Interviewer: The target is the thiamine biosynthesis protein ThiS from Shewanella: MYKGNDSIAISINDESKQVAINSSVQSVIEMYAEVRGVDIQGIAIALNGEVLPRVRWQTVSCLADDKLEIFSVVAGG

The starting nanobody, numbered sequentially along its chain, is: QVQLVESGGGMVQPGGSLRLSCAASGFTFSDYFMSWVRRAPGKGPEWVSVISKRGRSTSYADSVEGRFTISRDNAKNTLYLQMNSLKPEDTALYYCARLDKGGKNSYAYWGQGTQVTVSS

Folding the sequences together gives this model.
Amino acid sequence: MYKGNDSIAISINDESKQVAINSSVQSVIEMYAEVRGVDIQGIAIALNGEVLPRVRWQTVSCLADDKLEIFSVVAGG
Amino acid sequence: QVQLVESGGGMVQPGGSLRLSCAASGFTFSDYFMSWVRRAPGKGPEWVSVISKRGRSTSYADSVEGRFTISRDNAKNTLYLQMNSLKPEDTALYYCARLDKGGKNSYAYWGQGTQVTVSS
């Protein structure tokens, strides 16, 4: 119960993820990049269908049910 | 079937400009985010820019921000990259890429590329 109020669910590349309430997009991307071992400088993202420029990552907070799409360059696509 | 054909590359002096084009066919162009990716000699692929489906939002790699402009014309199924103030470091094979929804390989479809060479 208290835990539910401390976190929200968002979608990252069609997978549901729990993140702390008031998490910035920047913090979510840093976690994603660390877990996946990808270079954050090669990442582009969309939030709810619109590209989010890197300069805005730190100032935009995730909201419940936000859809975050992370595009990374993968060799041999 | 998906086809992406890049053109507009060439040789230019530092400080010059080029405009790349990408003709898309075999899919509904306006349904997809599109991107430019480049591969410099001896390096792996480097993301350059991305544009939303309607062209309303864009993002750029730090190395090209302020110099390159991505745009699209959905009526012509064409993606563009305007490259200004070109530097030798911009020398690369430039690819047009269709971005599929996340979760897997975002860059599954890209063309054969067009060569850009910046040399004095």

Designer: Every structure and binding outcome here comes from prediction, with nothing measured.

Interviewer: The first variant is F33Y, in the binder's CDR1, where phenylalanine rests against target A46, G49, V51 and F71. What happens?

Designer: Computed binding goes up, and this becomes the template, the design that further mutations build on. Tyrosine keeps those contacts and adds hydrogen bonds to target E69 and the G49 backbone. Its hydroxyl probably satisfies polar groups at the edge of a hydrophobic patch.

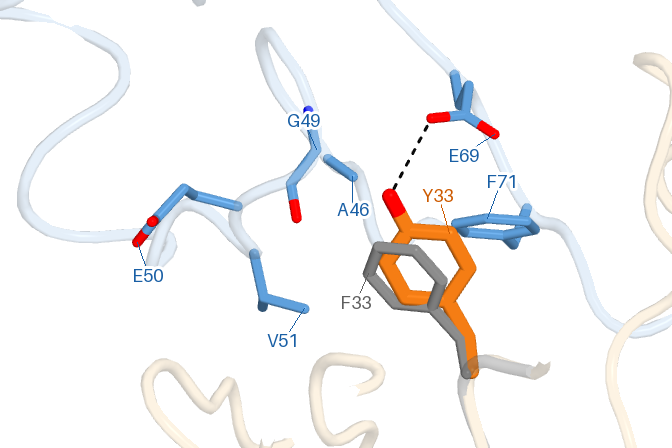
F33Y, with the old side chain gray, the new one orange, and target A46, G49, E50, V51, E69 and F71 blue. Each close-up shows one of several predicted models, with close polar atoms joined by dashes; the text counts only contacts that most of the models share.

Interviewer: What about R56Q with G102H? Binder R56 grazes target E50, while G102 has no stable partner.

Designer: The pair ranks worse. Neither new residue engages the target, and binder P45 loses target V73 and A75, although binder K101 gains a salt bridge to target E69. The binder may shift slightly, and either mutation could be responsible.

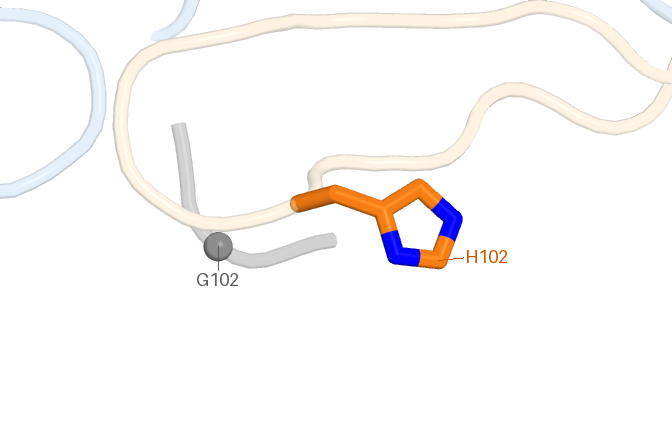
G102H, with the old binder laid onto the new pose.

Interviewer: In CDR2, S57 lies against target E50 and V51 and hydrogen-bonds to the V51 backbone. How does S57R fare?

Designer: It is predicted to bind far worse, with no reliable placement on the target. Arginine might seem a match for acidic E50, but it probably cannot fit where serine approaches the backbone so closely.

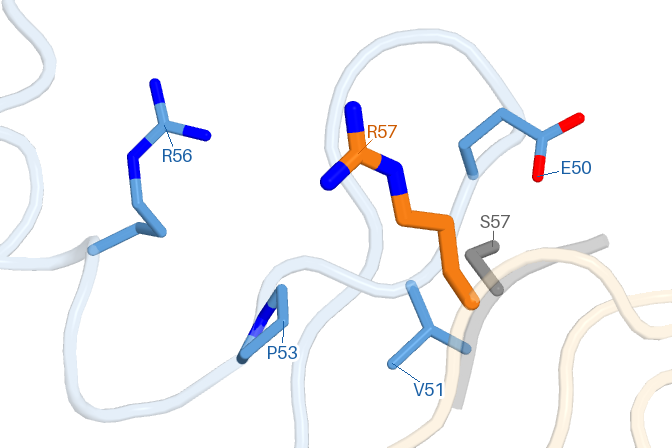
S57R beside target E50, V51 and P53.

Interviewer: Next come T58S, K104E and N105G together. Binder T58 brushes target V51 and P53, K104 has no lasting contact, and N105 skims target S72.

Designer: This variant outperforms the template in silico and replaces it. S58 keeps the same light contacts, G105 has none, and E104 just reaches target R36, S72 and V74. Binder Y107 also gains target F71. A negative charge may suit the neighborhood of R36 better than lysine does, but no single mutation can take the credit.

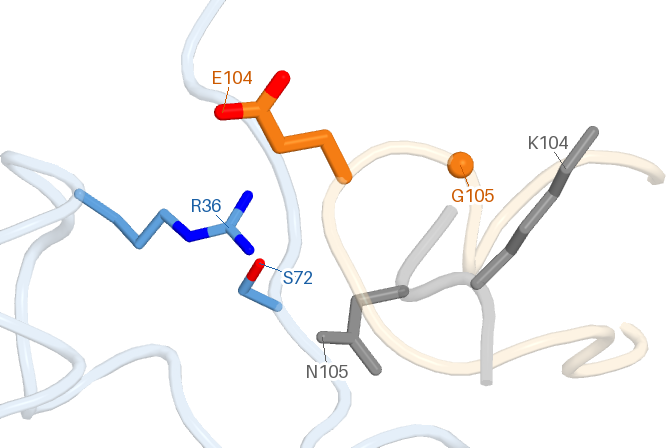
K104E and N105G near target R36 and S72, with the old binder laid onto the new pose.

Interviewer: And S57H, G103Q and Y107F? Binder S57 hydrogen-bonds to target E50 and V51, G103 pairs backbone to backbone with target I70, and Y107 covers target F71, S72 and V73.

Designer: Computed binding drops sharply, and no dependable complex emerges. Histidine may crowd position 57, as suspected for arginine, though the two CDR3 mutations could contribute.

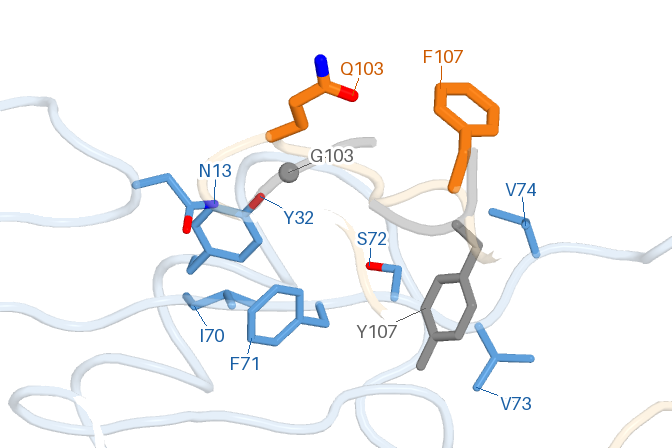
Y107F and G103Q with nearby target residues, including I70, F71, S72 and V73.

Interviewer: Suppose S57F alone replaces that serine, with its bonds to target E50 and V51?

Designer: It ranks far worse, and its position on the target is uncertain. Phenylalanine adds a large ring and has no hydroxyl, so both crowding and lost hydrogen bonding are plausible causes.

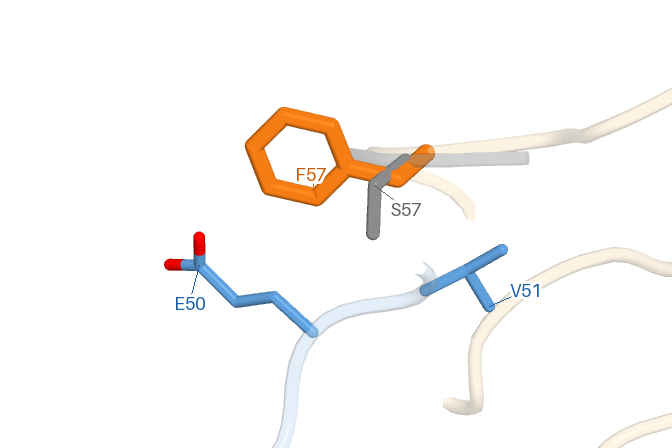
S57F beside target E50 and V51.

Interviewer: Take Y33S with S59A. Binder Y33 sits on the patch around target A46 and F71 and bonds to E69, while binder S59 lightly touches target V51 through R54.

Designer: The variant underperforms badly in silico, without a convincing binding mode. Serine is probably too short to cover the patch or reach E69, although the effect of S59A cannot be separated out.

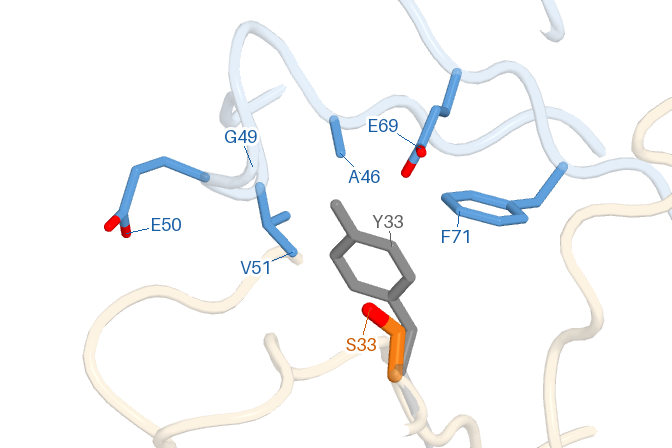
Y33S with target A46, G49, E50, V51, E69 and F71.

Interviewer: What of S57R, S58T and Y107V? In the template, S57 bonds to target E50 and V51, S58 grazes target V51 and P53, and Y107 lies across target F71 through V73.

Designer: Predicted binding is far worse, and the placement is too uncertain to read contacts from. S57R has a similar effect alone, so it may be sufficient here, which leaves little to learn about the other two.

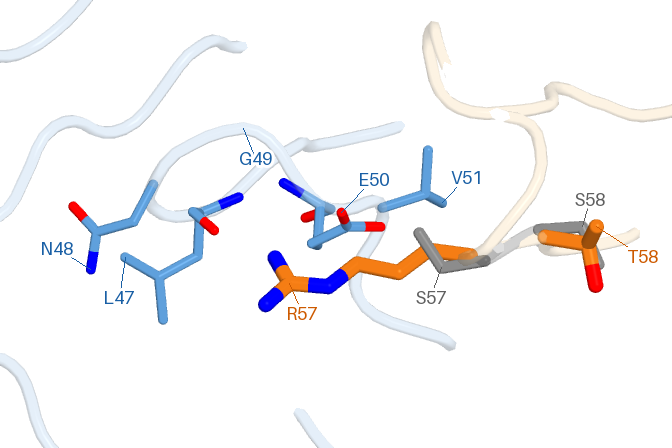
S57R and S58T near target L47 through V51, with the variant laid onto the earlier design's pose.

Interviewer: S57Y puts a different hydroxyl-bearing residue where serine bonds to target E50 and V51. How does that compare?

Designer: It ranks far below the template. Tyrosine still leans on E50 and V51, but both hydrogen bonds disappear. A hydroxyl at the far end of a ring apparently cannot stand in for one close to the backbone.

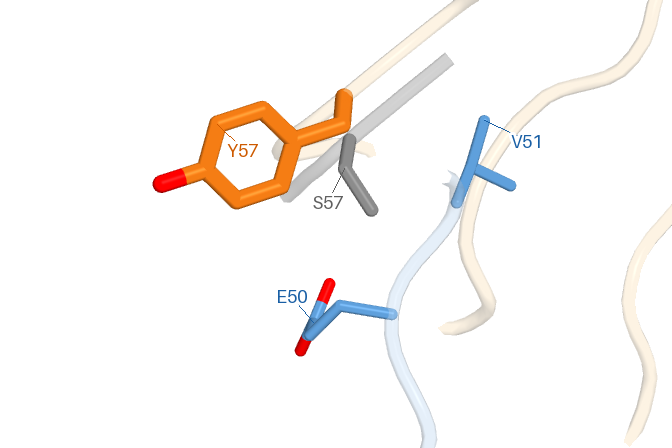
S57Y beside target E50 and V51.

Interviewer: Now G102I, E104K and S106G, all in CDR3. G102 skims target N13, I70 and F71, E104 brushes target R36, S72 and V74, and S106 rests on target F71.

Designer: Computed binding goes down steeply. I102 actually gains packing against target V38, I70, F71 and S72, plus backbone hydrogen bonds, while K104 grazes target N13 and D14. However, binder positions 106 and 107 both lose F71, and G103 loses its bond to I70. The new contacts seem not to compensate for disturbing the loop's existing fit.

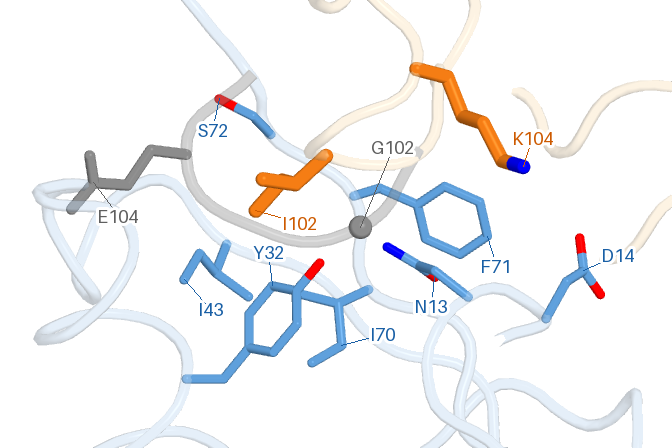
G102I and E104K near target N13, D14, I70, F71 and S72, with the old binder laid onto the new pose.

Interviewer: Binder S52 hydrogen-bonds to target E50. What does S52E do?

Designer: It is predicted to bind worse. The hydrogen bond gives way to two neighboring negative charges, which probably repel. Binder Y33 also loses its packing against target G49 and E69.

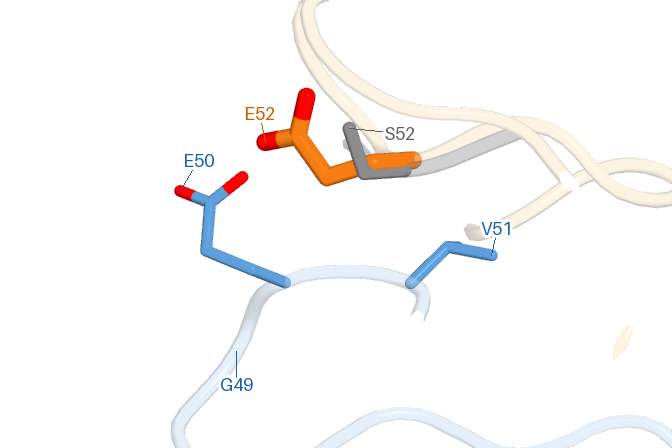
S52E beside target G49, E50 and V51.

Interviewer: Consider Y33F, G102D and E104G. Binder Y33 bonds to target E69 from its hydrophobic patch, while G102 and E104 make only glancing contacts, around target I70 and R36 respectively.

Designer: That combination ranks far worse. F33 keeps the patch but loses E69, D102 finds no stable partner, and G104 only grazes target Y32 and R36. CDR3 also loses its backbone bond to target I70 and the contacts of S106 and Y107 with target F71. The cost may therefore be spread across both loops.

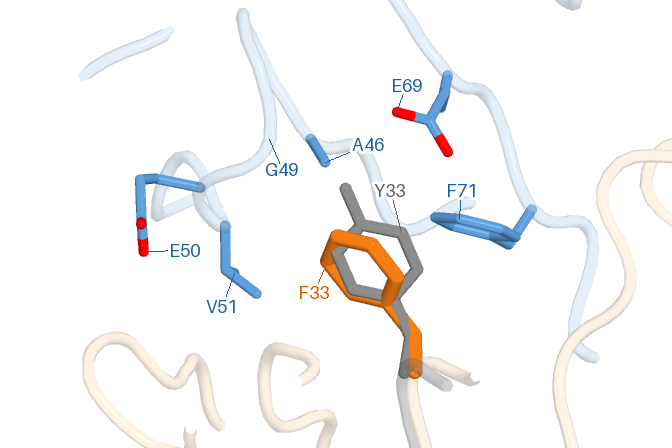
Y33F with target A46, G49, E50, V51, E69 and F71.

Interviewer: How about V50M with G105N? Binder V50, in CDR2, touches target A44 and V51, and G105 has no steady partner.

Designer: Computed binding rises, making this the new template. Methionine keeps both contacts and extends to target I45 and F71, while N105 stays unengaged. Binder W47 gains target G42, though Y33 loses target V51. The longer, flexible side chain plausibly fills hydrophobic space that valine leaves open, but its effect is not isolated.

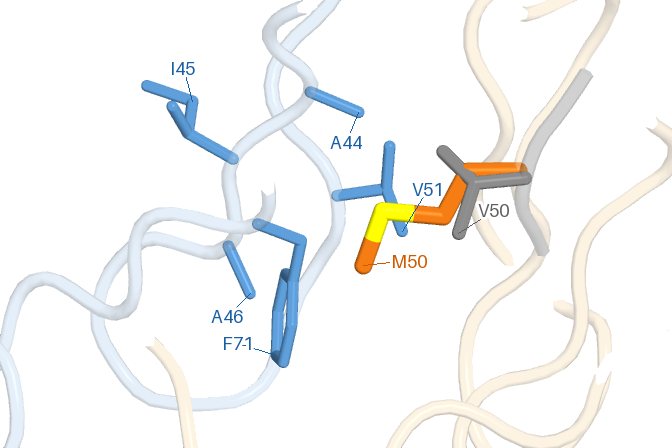
V50M with target A44, I45, A46, V51 and F71.

Interviewer: Then Y33T with M50F? Binder Y33 contacts target A46, G49, E69 and F71, and M50 meets target A44, I45, V51 and F71.

Designer: The pair underperforms by a wide margin in silico and has no trustworthy pose. Threonine lacks tyrosine's reach, and a rigid ring may not fit where methionine can bend. Either could unsettle the shared patch.

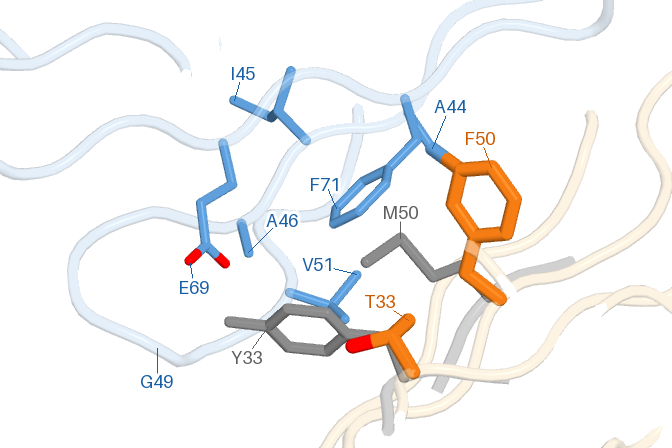
M50F and Y33T with target A44, I45, A46, G49, V51, E69 and F71.

Interviewer: Y107G changes only the binder residue lying over target F71, S72 and V73. What follows?

Designer: Predicted binding falls a long way. Glycine holds none of those contacts, binder P45 loses target V73, and M50 loses target I45. The ring likely supplies packing of its own and helps seat the surrounding interface.

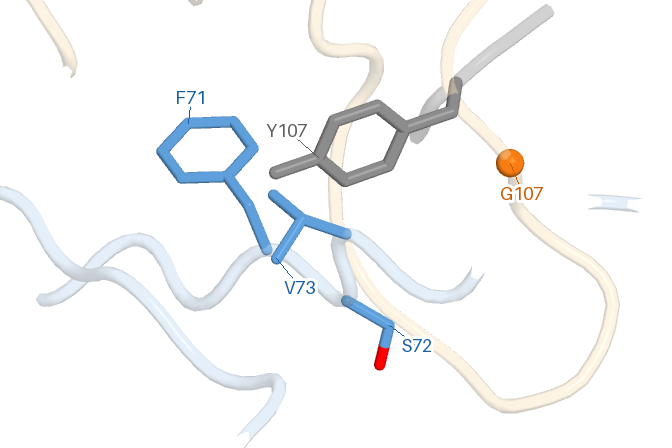
Y107G beside target F71, S72 and V73.

Interviewer: And Y33K together with Y107G? Both binder tyrosines touch target F71, and Y33 also bonds to target E69.

Designer: This ranks far worse too, with no well-defined complex. Lysine could in principle pair with E69, but nothing suggests that this offsets removing both rings. Since Y107G is so costly alone, lysine's share is unclear.

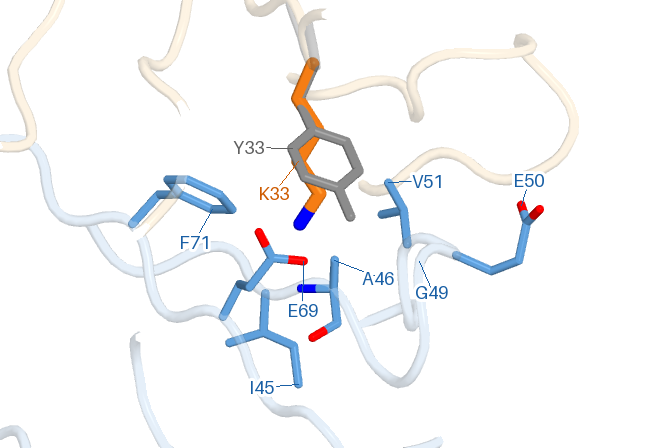
Y33K near target A46, G49, E69 and F71, with the variant laid onto the earlier design's pose.

Interviewer: Binder R56 makes only light contact with target E50. What is the result of R56H?

Designer: Computed binding is essentially unchanged, and the template stays. Histidine has no lasting contact, consistent with a peripheral position. Binder S52 loses its hydrogen bond to E50, and the contacts do not explain why that costs so little.

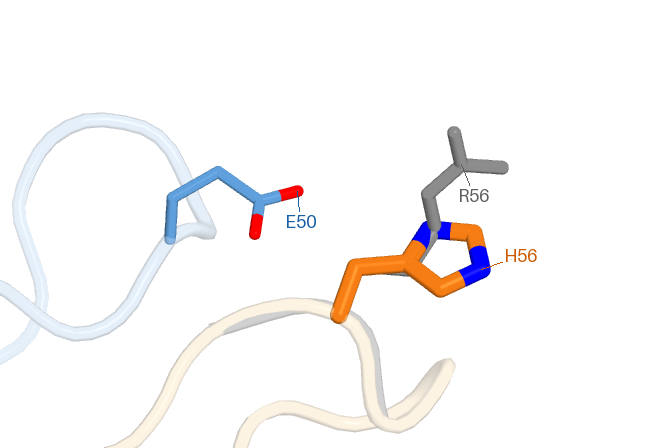
R56H beside target E50.

Interviewer: What about Y33E with E104N? Binder Y33 packs around target A46 and F71 and bonds to E69, while E104 just reaches target R36.

Designer: The variant is predicted to bind far worse and cannot be placed with confidence. Glutamate at 33 would remove the ring and bring a negative charge near E69. That seems the likelier cause, though E104N may add to it.

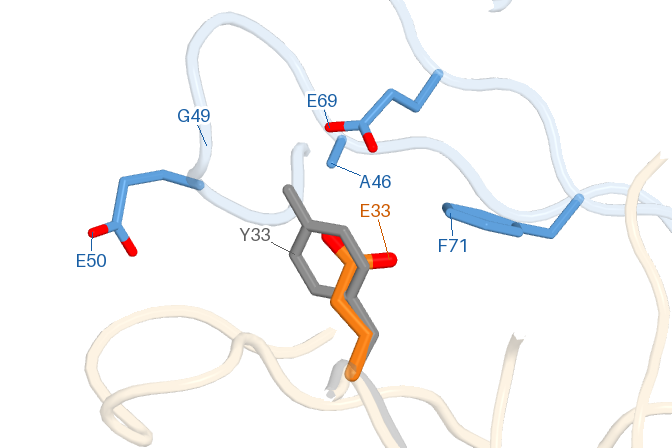
Y33E near target A46, G49, E50, E69 and F71, with the variant laid onto the earlier design's pose.

Interviewer: Binder G103 hydrogen-bonds through its backbone to that of target I70. How does G103A do?

Designer: It ranks worse. Alanine loses that bond and merely brushes target R36, and binder Y107 loses target F71. Binder K101 gains a salt bridge to target E69 but also approaches the like charge of target K67. Glycine probably allows a close approach or backbone shape that even a methyl group hinders.

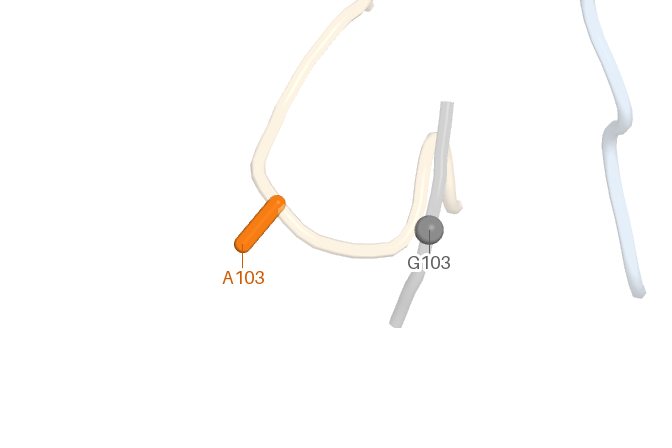
G103A, with the old binder laid onto the new pose.

Interviewer: Which design ranks best overall?

Designer: The template carrying F33Y, V50M, T58S and K104E, with position 105 back to its original asparagine. It is predicted to bind far better than the start, with a confidently modelled interface. Its sequence is: QVQLVESGGGMVQPGGSLRLSCAASGFTFSDYYMSWVRRAPGKGPEWVSMISKRGRSSSYADSVEGRFTISRDNAKNTLYLQMNSLKPEDTALYYCARLDKGGENSYAYWGQGTQVTVSS

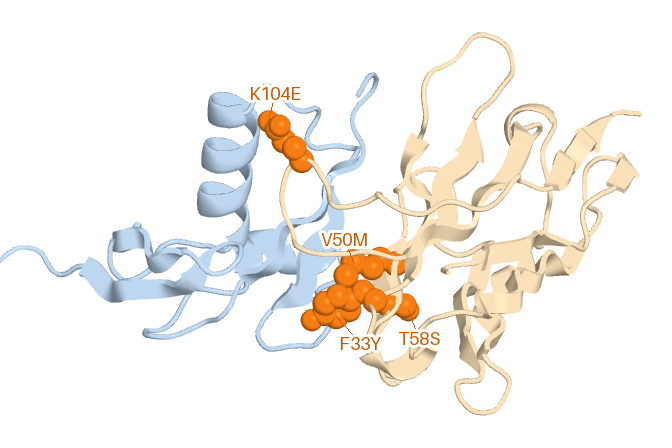
The whole final complex, with the target pale blue, the binder pale orange and side chains that differ from the start as orange spheres.

Interviewer: So what does this target want from a binder?

Designer: The predictions favor close packing around target F71 and the A44 to A46 strand. At binder position 33 that means tyrosine, whose ring covers the patch while its hydroxyl reaches target E69. Flexible, hydrophobic methionine appears to suit position 50, and the ring of Y107 covers target F71 through V73. Binder L99 and S106 also meet F71, while framework P45 and W47 extend the contact surface.

Near the target's backbone, the predictions favor small residues: serine at 57 for bonding to target E50 and V51, and glycine at 103 for pairing with target I70. Serine also suits position 52, beside E50. Glutamate at 104 may help near target R36, though that is less certain, and binder position 56 tolerates histidine.

They argue against bulky residues at 57, a negative charge at 52, even alanine at 103, and removing the ring at 107 or, as far as combined mutations show, at 33.